# A helical minibinder on a Lactococcus diguanylate cyclase

## The starting design

The starting design is a 92-residue helical minibinder set against a diguanylate cyclase from Lactococcus, or possibly one domain of it. Every structure and outcome here comes from computer prediction, with nothing measured at the bench.

Target sequence: MTRERNQKDEDTKTFIEEQGLIHLPTGQFDLKLLRTMLNMMPFEIDLIDADDNFIYFTDSDTRMHHRTTEQLNQELLSLHPEKPEHIRPTVQKILESFHDGTASHYEQWFPMAGKTCYINYYALRDCDGRYLGCMEFTGDISRIQGLRGIRTPHNSGKSE

Starting binder sequence: GEEDEEDEKLVAAIAEALLEFAEEQADKAEEAAENGEDFEEIEEAIEILFEMFQALYNKFEDNEEVADQIEDGESELMSYGIRVLILKSQAQ

Modelled complex:
């Protein structure tokens, strides 16, 4: 199972890297560059589609939220524990507010495990306002909070 | 050891009390939203709860099992925090 899934994932990545090209009003680039760019960022992205299924996560060693490919294409609520009992209803309220248009963004920051966790939930909408899905943007901003002085090519910088 | 087990029990009791208080704040937030009241005291209480969990983590971070337990509590507190935020945004 896991070996076959990994081989299929590798085959899919190879196909996309050879053939995918993205054209946007502001430029063009291939899917290999896009995947590389997304996985290089010090922040992680999780995507949920308009049917509330978990469909994508950036794959970096620095992720704060552990994700696996087995979680893909499952309903987001089912990926959260039933206990404590408030967890799933809270996730549902976020999604409902995005679906009905009463909200499009929630921003949080707080200490977690000795780091400062910075989380944003975004409703993604097309130009007609149609809900496309949700993006969760997460990162550890502890180092950024500690930056001091100036860092340039001529000095090492400081992060106190 | 015995000290580790005592620390696990102590942290579990503290975390449970803090999370019960967080639930009370979420309940107050529902009432505040219904009654058109402000959220200042509720938000301050949630902030203090995060600070208290951070102090717990700093004290016990070298005990991996206790630190994991504290992180679970921080995640639960985060869920109460976003619930309060949602209620505040809907009341405006």
């Amino acid at each position: 199972m896991t070996r076959e899934r990994n081989q299929k994932d590798e085959d899919t990545k190879t196909f996309i890297e050879e053939q995918g090209l993205i054209h946007l009003p502001t430029g063009q680039f291939d899917l290999k560059l896009l995947r590389t760019m997304l996985n290089m960022m010090p922040f992680e992205i999780d995507l949920i589609d308009a049917d509330d299924n978990f469909i994508y996560f950036t794959d970096s060693d620095t992720r704060m939220h552990h994700r696996t490919t087995e979680q893909l294409n499952q309903e987001l609520l089912s990926l959260h524990p039933e206990k404590p009992e408030h967890i799933r209803p809270t996730v549902q309220k976020i999604l409902e507010s995005f679906h009905d248009g009463t909200a499009s963004h929630y921003e949080q920051w707080f200490p977690m495990a000795g780091k400062t966790c910075y989380i944003n939930y975004y409703a993604l909408r097309d130009c007609d306002g149609r809900y496309l899905g949700c993006m969760e943007f997460t990162g550890d901003i502890s180092r950024i909070q500690g930056l001091r002085g100036i860092r340039t090519p001529h000095n090492s910088g400081k992060s106190e | 050891g015995e000290e580790d087990e005592e620390d696990e029990k102590l942290v579990a009791a503290i975390a449970e009390a803090l999370l019960e208080f967080a639930e009370e704040q979420a309940d107050k937030a529902e009432e505040a939203a219904e009654n058109g009241e402000d959220f200042e005291e509720i938000e301050e209480a949630i902030e203090i709860l995060f600070e208290m969990f951070q102090a717990l983590y700093n004290k016990f971070e070298d005990n991996e099992e206790v630190a994991d337990q504290i992180e679970d509590g921080e995640s639960e507190l985060m869920s109460y925090g976003i619930r309060v935020l949602i209620l505040k945004s809907q009341a405006q």

Binder helix 3 makes most of the contacts. Its E76, S79 and Y80 gather at target H86, while I82, L85 and I86 cover a patch formed by target K93, I94, Y106, Q108 and Y121. Binder M78 rests on target F110, and E74 reaches target M112 and A113. From helix 2, F50, Q54 and Y57 lie along the target's strand and loop between F110 and G114.

Substitutions are always in the binder. Each design is built on, and compared with, the best one so far, called the template.

## The middle of helix 3

S75D+Y80E+L85F underperforms the starting design in silico. Binder Y80 lies against target H86, whereas glutamate only grazes it. F85 leaves target Y106 for E107 and Q108, and position 75 stays at the margin of target M112. Helix 2 also loosens, giving up contacts with target P111, A113 and G114. Lost ring packing or added negative charge could be responsible, but the three substitutions cannot be separated. The template stays.

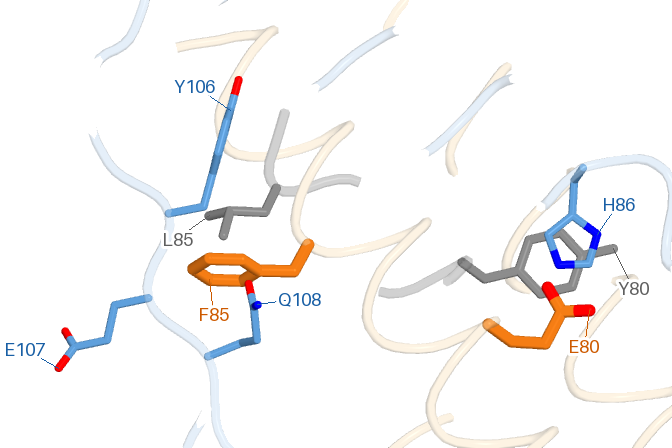
L85F and Y80E near target H86, Y106, E107 and Q108, with old side chains gray, new ones orange and target residues blue. Here and below, any dashes link polar atoms that lie close in one sampled model; the text follows the consensus of the predictions, so the two can differ.

With S79Y, the binder is far more likely to bind, by the model. Serine touches only target H86. Tyrosine reaches target H80, I87, T90 and V91 and hydrogen-bonds to H80. The large ring appears to fill a partly hydrophobic recess that serine leaves empty. This design becomes the template.

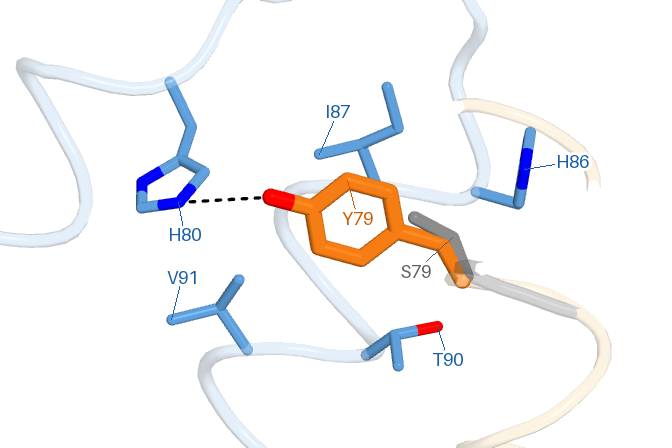
S79Y among target H80, H86, I87, T90 and V91.

Y79F is predicted to be harmless, though no improvement. Phenylalanine packs against the same target residues but has no hydroxyl to bond with target H80. Since that loss goes unpunished, the ring probably supplies most of the benefit. The template keeps Y79.

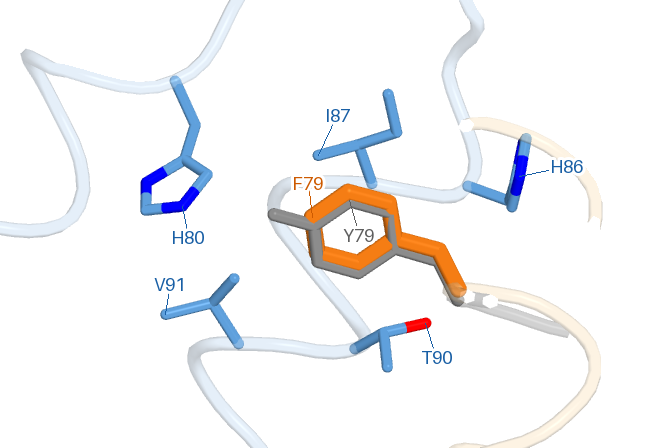
Y79F with target H80, H86, I87, T90 and V91.

## Along the target's strands

The calculation strongly disfavors F50M+I86L, so it is set aside. Binder M50 still meets target F110 and P111, and L86 still meets target K93, I94 and Y106. Unchanged partners do not explain so large a drop. A flexible methionine may fit less well than a flat ring, or leucine may branch in the wrong place.

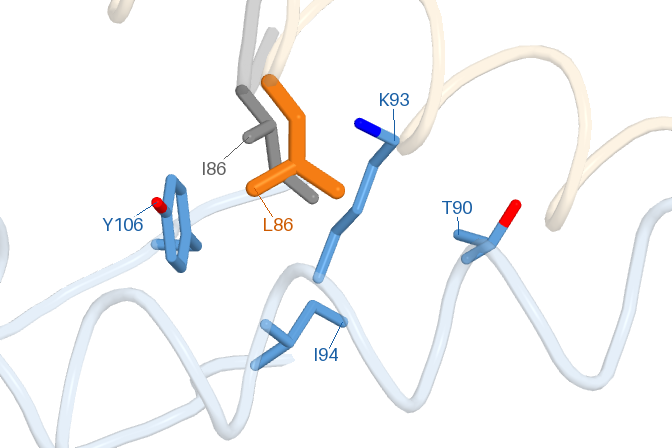
I86L beside target T90, K93, I94 and Y106.

S89I makes little difference in silico and is not kept. Isoleucine settles against target Y106, which serine only brushes, and binder L85 shifts from target Q108 to Y106. Meanwhile binder M78 loses its packing and backbone hydrogen bond with target Q108, so gains and losses may cancel.

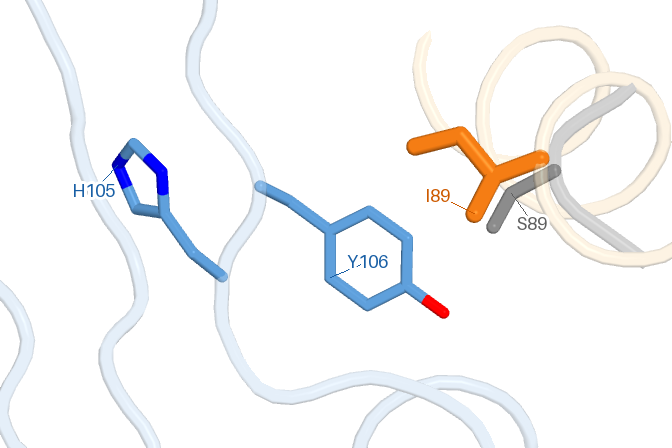
S89I next to target H105 and Y106.

E74M+M78Q is predicted to be harmful. Binder M74 keeps the contact with target M112 but cannot make glutamate's hydrogen bond to the backbone of target A113. Q78 retains methionine's partners and adds hydrogen bonds to target Q108 and Y121. A polar amide beside target F110 may cost more in shed water than those bonds repay, although neither substitution is tested alone. The template is unchanged.

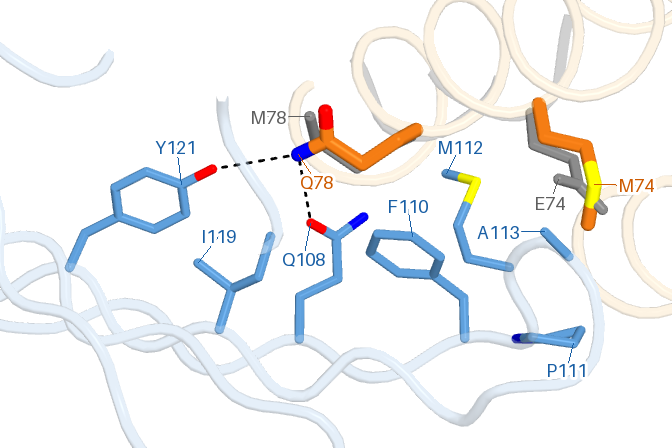
M78Q and E74M with target Q108, F110, P111, M112, A113, I119 and Y121.

## Around the target's helix and loops

Y57W+I82L outperforms the template in silico. Tryptophan covers target A113 and G114 as tyrosine does, though without the hydrogen bond to the A113 backbone. Binder L82 keeps target I94 and Q108 and trades Y106 for T90 and Y121, while binder L85 moves onto target Y106. A broader ring on the loop or a better fit between the target's helix and strands could account for the gain. Both substitutions are carried forward.

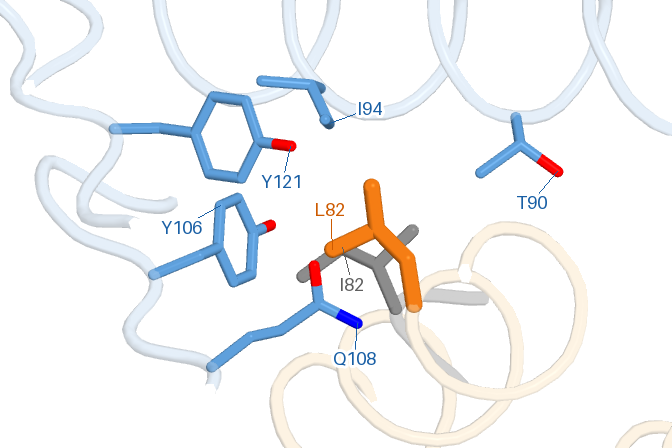
I82L among target T90, I94, Y106, Q108 and Y121.

The calculation is indifferent to L87Y. Tyrosine lies against target K93, which leucine scarcely reaches, and binder Y80 gains a hydrogen bond to target H86, while binder L85 loses target Y106. Covering a flexible lysine seems to be worth little here, and the template retains L87.

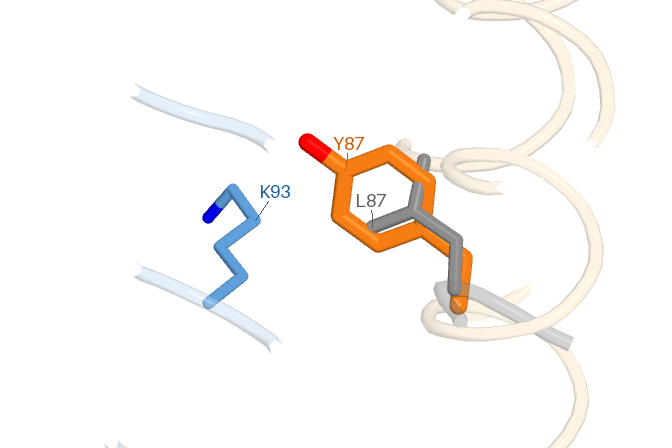
L87Y beside target K93.

E74T+R83D+L85I is predicted to be helpful and gives the next template. Binder R83 makes only glancing contact with target H86 and T90, whereas D83 forms a salt bridge with target K93, as binder E30 now does too. Removing a positive charge near a lysine is chemically sensible. T74 stays on target M112 but drops the bond to the A113 backbone, and I85 turns from target Y106 to Q108. The gain belongs to the set, since no member is introduced alone.

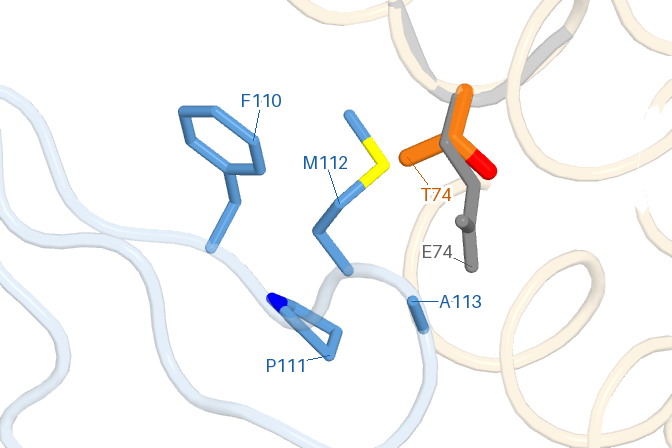
E74T near target F110, P111, M112 and A113.

Y79L leaves the binder less likely to bind, by the model. Leucine keeps target I87 but loses both packing and hydrogen bonding with target H80, and the backbone hydrogen bond between binder E76 and target H86 disappears. Phenylalanine is tolerated here without a hydroxyl, so the likely shortfall is the reach and flat face of a ring. Y79 stays.

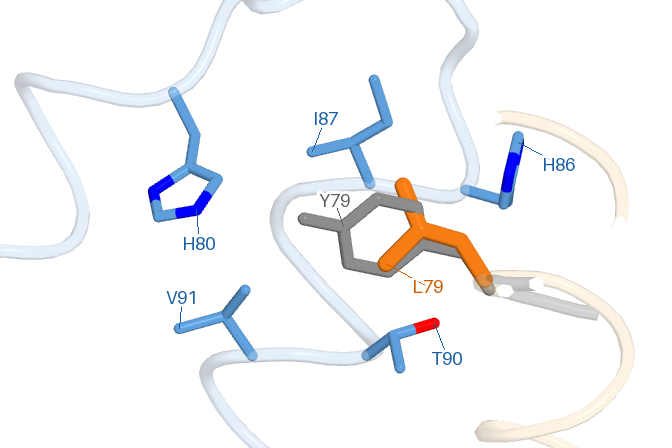
Y79L among target H80, H86, I87, T90 and V91.

S75T+Y80W performs on a par with the template in silico and is not adopted. Threonine, like serine, just skims target M112, and tryptophan takes over tyrosine's place on target H86. Either ring appears adequate. The salt bridge from binder E30 to target K93 vanishes at no evident cost.

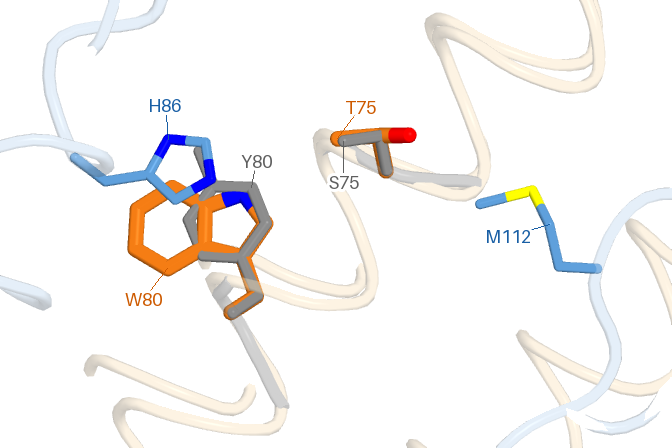
Y80W and S75T with target H86 and M112.

## Helix 2 and the face of helix 3

F50M+W57M is predicted to be very harmful, and the template stands. The binder adopts a different pose: M50 moves from target F110 and P111 to M112 and A113, and M57 finds no lasting partner. The two rings may hold helix 2 in register along the strand and loop. Both designs containing F50M fare much worse, which casts suspicion on it, but each carries a second substitution.

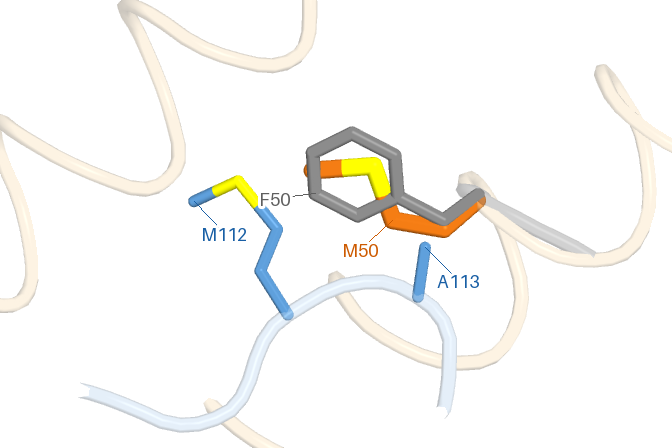
F50M near target M112 and A113, with the old binder laid onto the new pose.

Q54A+W57P+M78A is disfavored by the calculation and discarded. Again the pose changes. Binder A54 and P57 lose their hold on target P111, A113 and G114, and A78 leaves target Q108 and F110 for a faint touch on M112. Alanines remove packing surface, and proline can disrupt a helix, so there are several plausible causes.

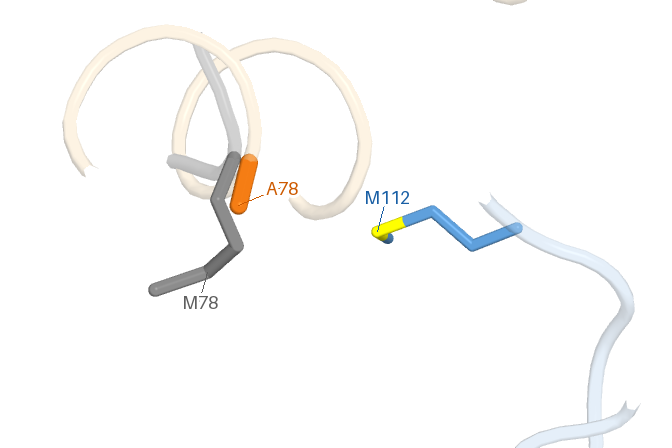
M78A near target M112, with the old binder laid onto the new pose.

E76S+L82Q underperforms by a wide margin in silico and is rejected. In the altered pose, binder S76 has none of glutamate's contacts with target P84 and H86. Q82 abandons target T90, I94 and Y121 for Q108 and F110. An amide probably suits leucine's largely hydrophobic site poorly, though losing E76 may matter as well.

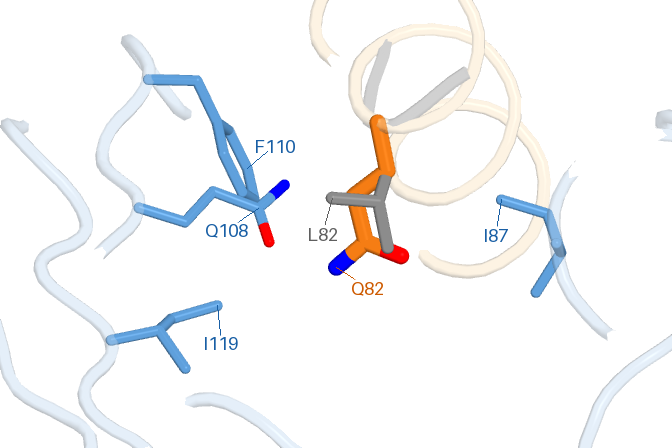
L82Q with target I87, Q108, F110 and I119, with the old binder laid onto the new pose.

## Contacts at target K93, M112, H86 and Y106

With D83L, the binder is about as likely to bind as before, by the model. Leucine packs against target K93, and the salt bridges from both binder D83 and E30 are gone. Those ion pairs therefore seem dispensable, or replaceable by packing, and probably do not alone explain the gain from E74T+R83D+L85I. The template keeps D83.

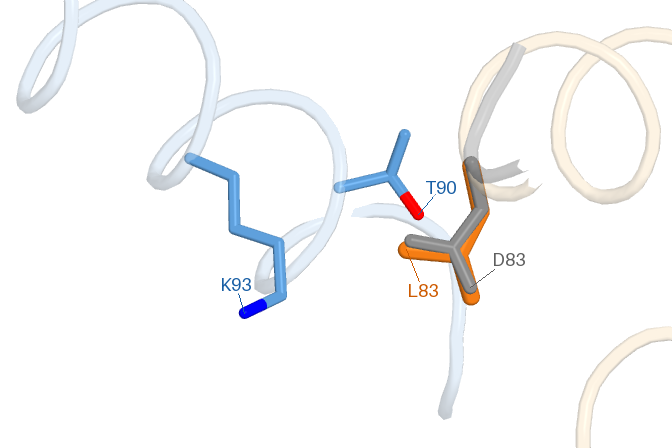
D83L beside target T90 and K93.

T74Q is neither favored nor disfavored by the calculation. Glutamine maintains the contact with target M112 and restores the hydrogen bond to the A113 backbone. With glutamine and threonine level, that bond appears optional, which weakens it as an explanation for the drop with E74M+M78Q. T74 is retained.

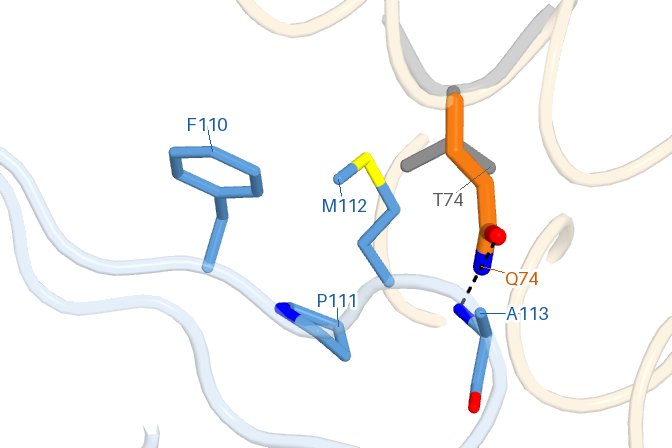
T74Q near target F110, P111, M112 and A113.

L49A+Y80W is predicted to be harmless but brings no gain, so it is not taken up. Binder position 49 has no persistent target contact as either residue. W80 packs against target H86 and this time also hydrogen-bonds to it, while binder E30 lets go of target K93. Once more, the larger ring offers no apparent advantage.

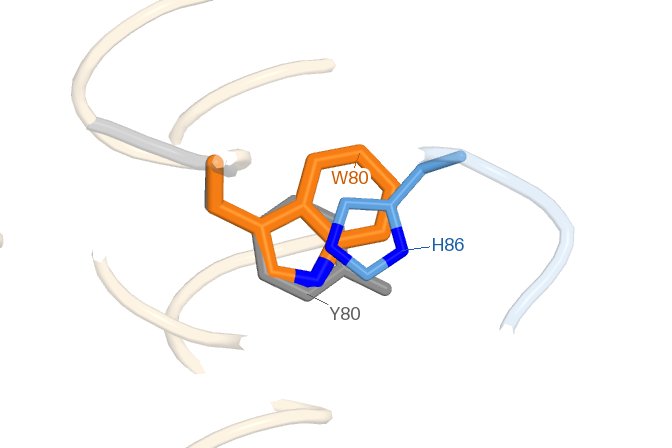
Y80W against target H86.

S89Q matches the template in silico without displacing it. Glutamine reaches beyond serine to lie on target Y106 and hydrogen-bond to the backbone of target H105. As with isoleucine here, added contact brings no benefit, perhaps because this edge of the interface stays exposed to water.

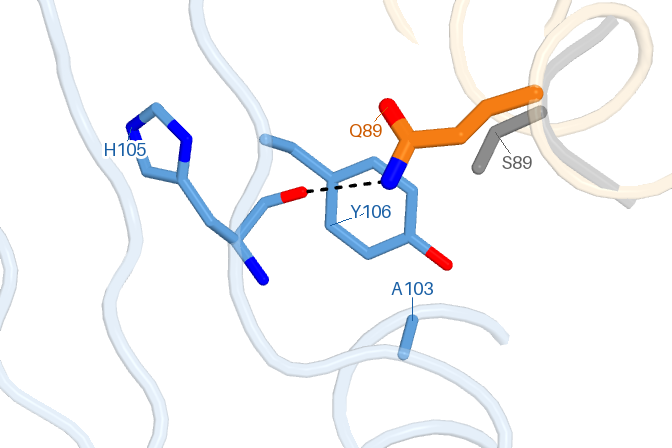
S89Q near target A103, H105 and Y106.

## The resulting interface

The best design carries Y57W+E74T+S79Y+I82L+R83D+L85I. It is far more likely to bind than the starting design, by the model, and its interface is predicted with confidence.

Final binder sequence: GEEDEEDEKLVAAIAEALLEFAEEQADKAEEAAENGEDFEEIEEAIEILFEMFQALWNKFEDNEEVADQIEDGTSELMYYGLDVIILKSQAQ

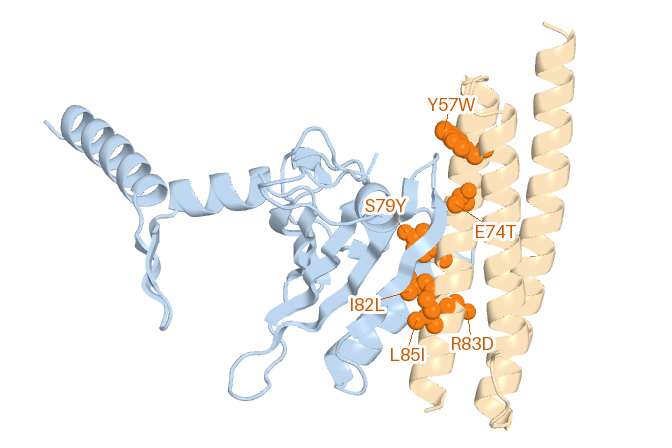
The final complex, with the target pale blue, the binder pale orange and side chains that differ from the start as orange spheres.

## What this target wants

The predictions favor, most clearly, an aromatic ring at binder position 79, against target H80 and I87. Tyrosine and phenylalanine both serve, leucine does less well, and serine does far less well.

The other preferences come from combined substitutions and are less certain. The calculation favors hydrophobic binder residues between the target's helix and strands: leucine at 82, isoleucine at 86 and methionine at 78. On helix 2, it favors F50 against target F110 and P111, and a large ring at 57 over target A113 and G114. Near target H86, it favors designs that keep binder E76 and a tyrosine or tryptophan at 80.

Binder positions 74, 83, 87 and 89 tolerate some variety, and extra hydrogen bonds or contacts there bring no predicted gain by themselves. The predictions argue against designs that put polar side chains at binder 78 or 82, strip the rings from 50, 57, 79 or 80, or place proline in helix 2. On this surface, well-fitted hydrophobic packing appears to count for more than added polar bonds.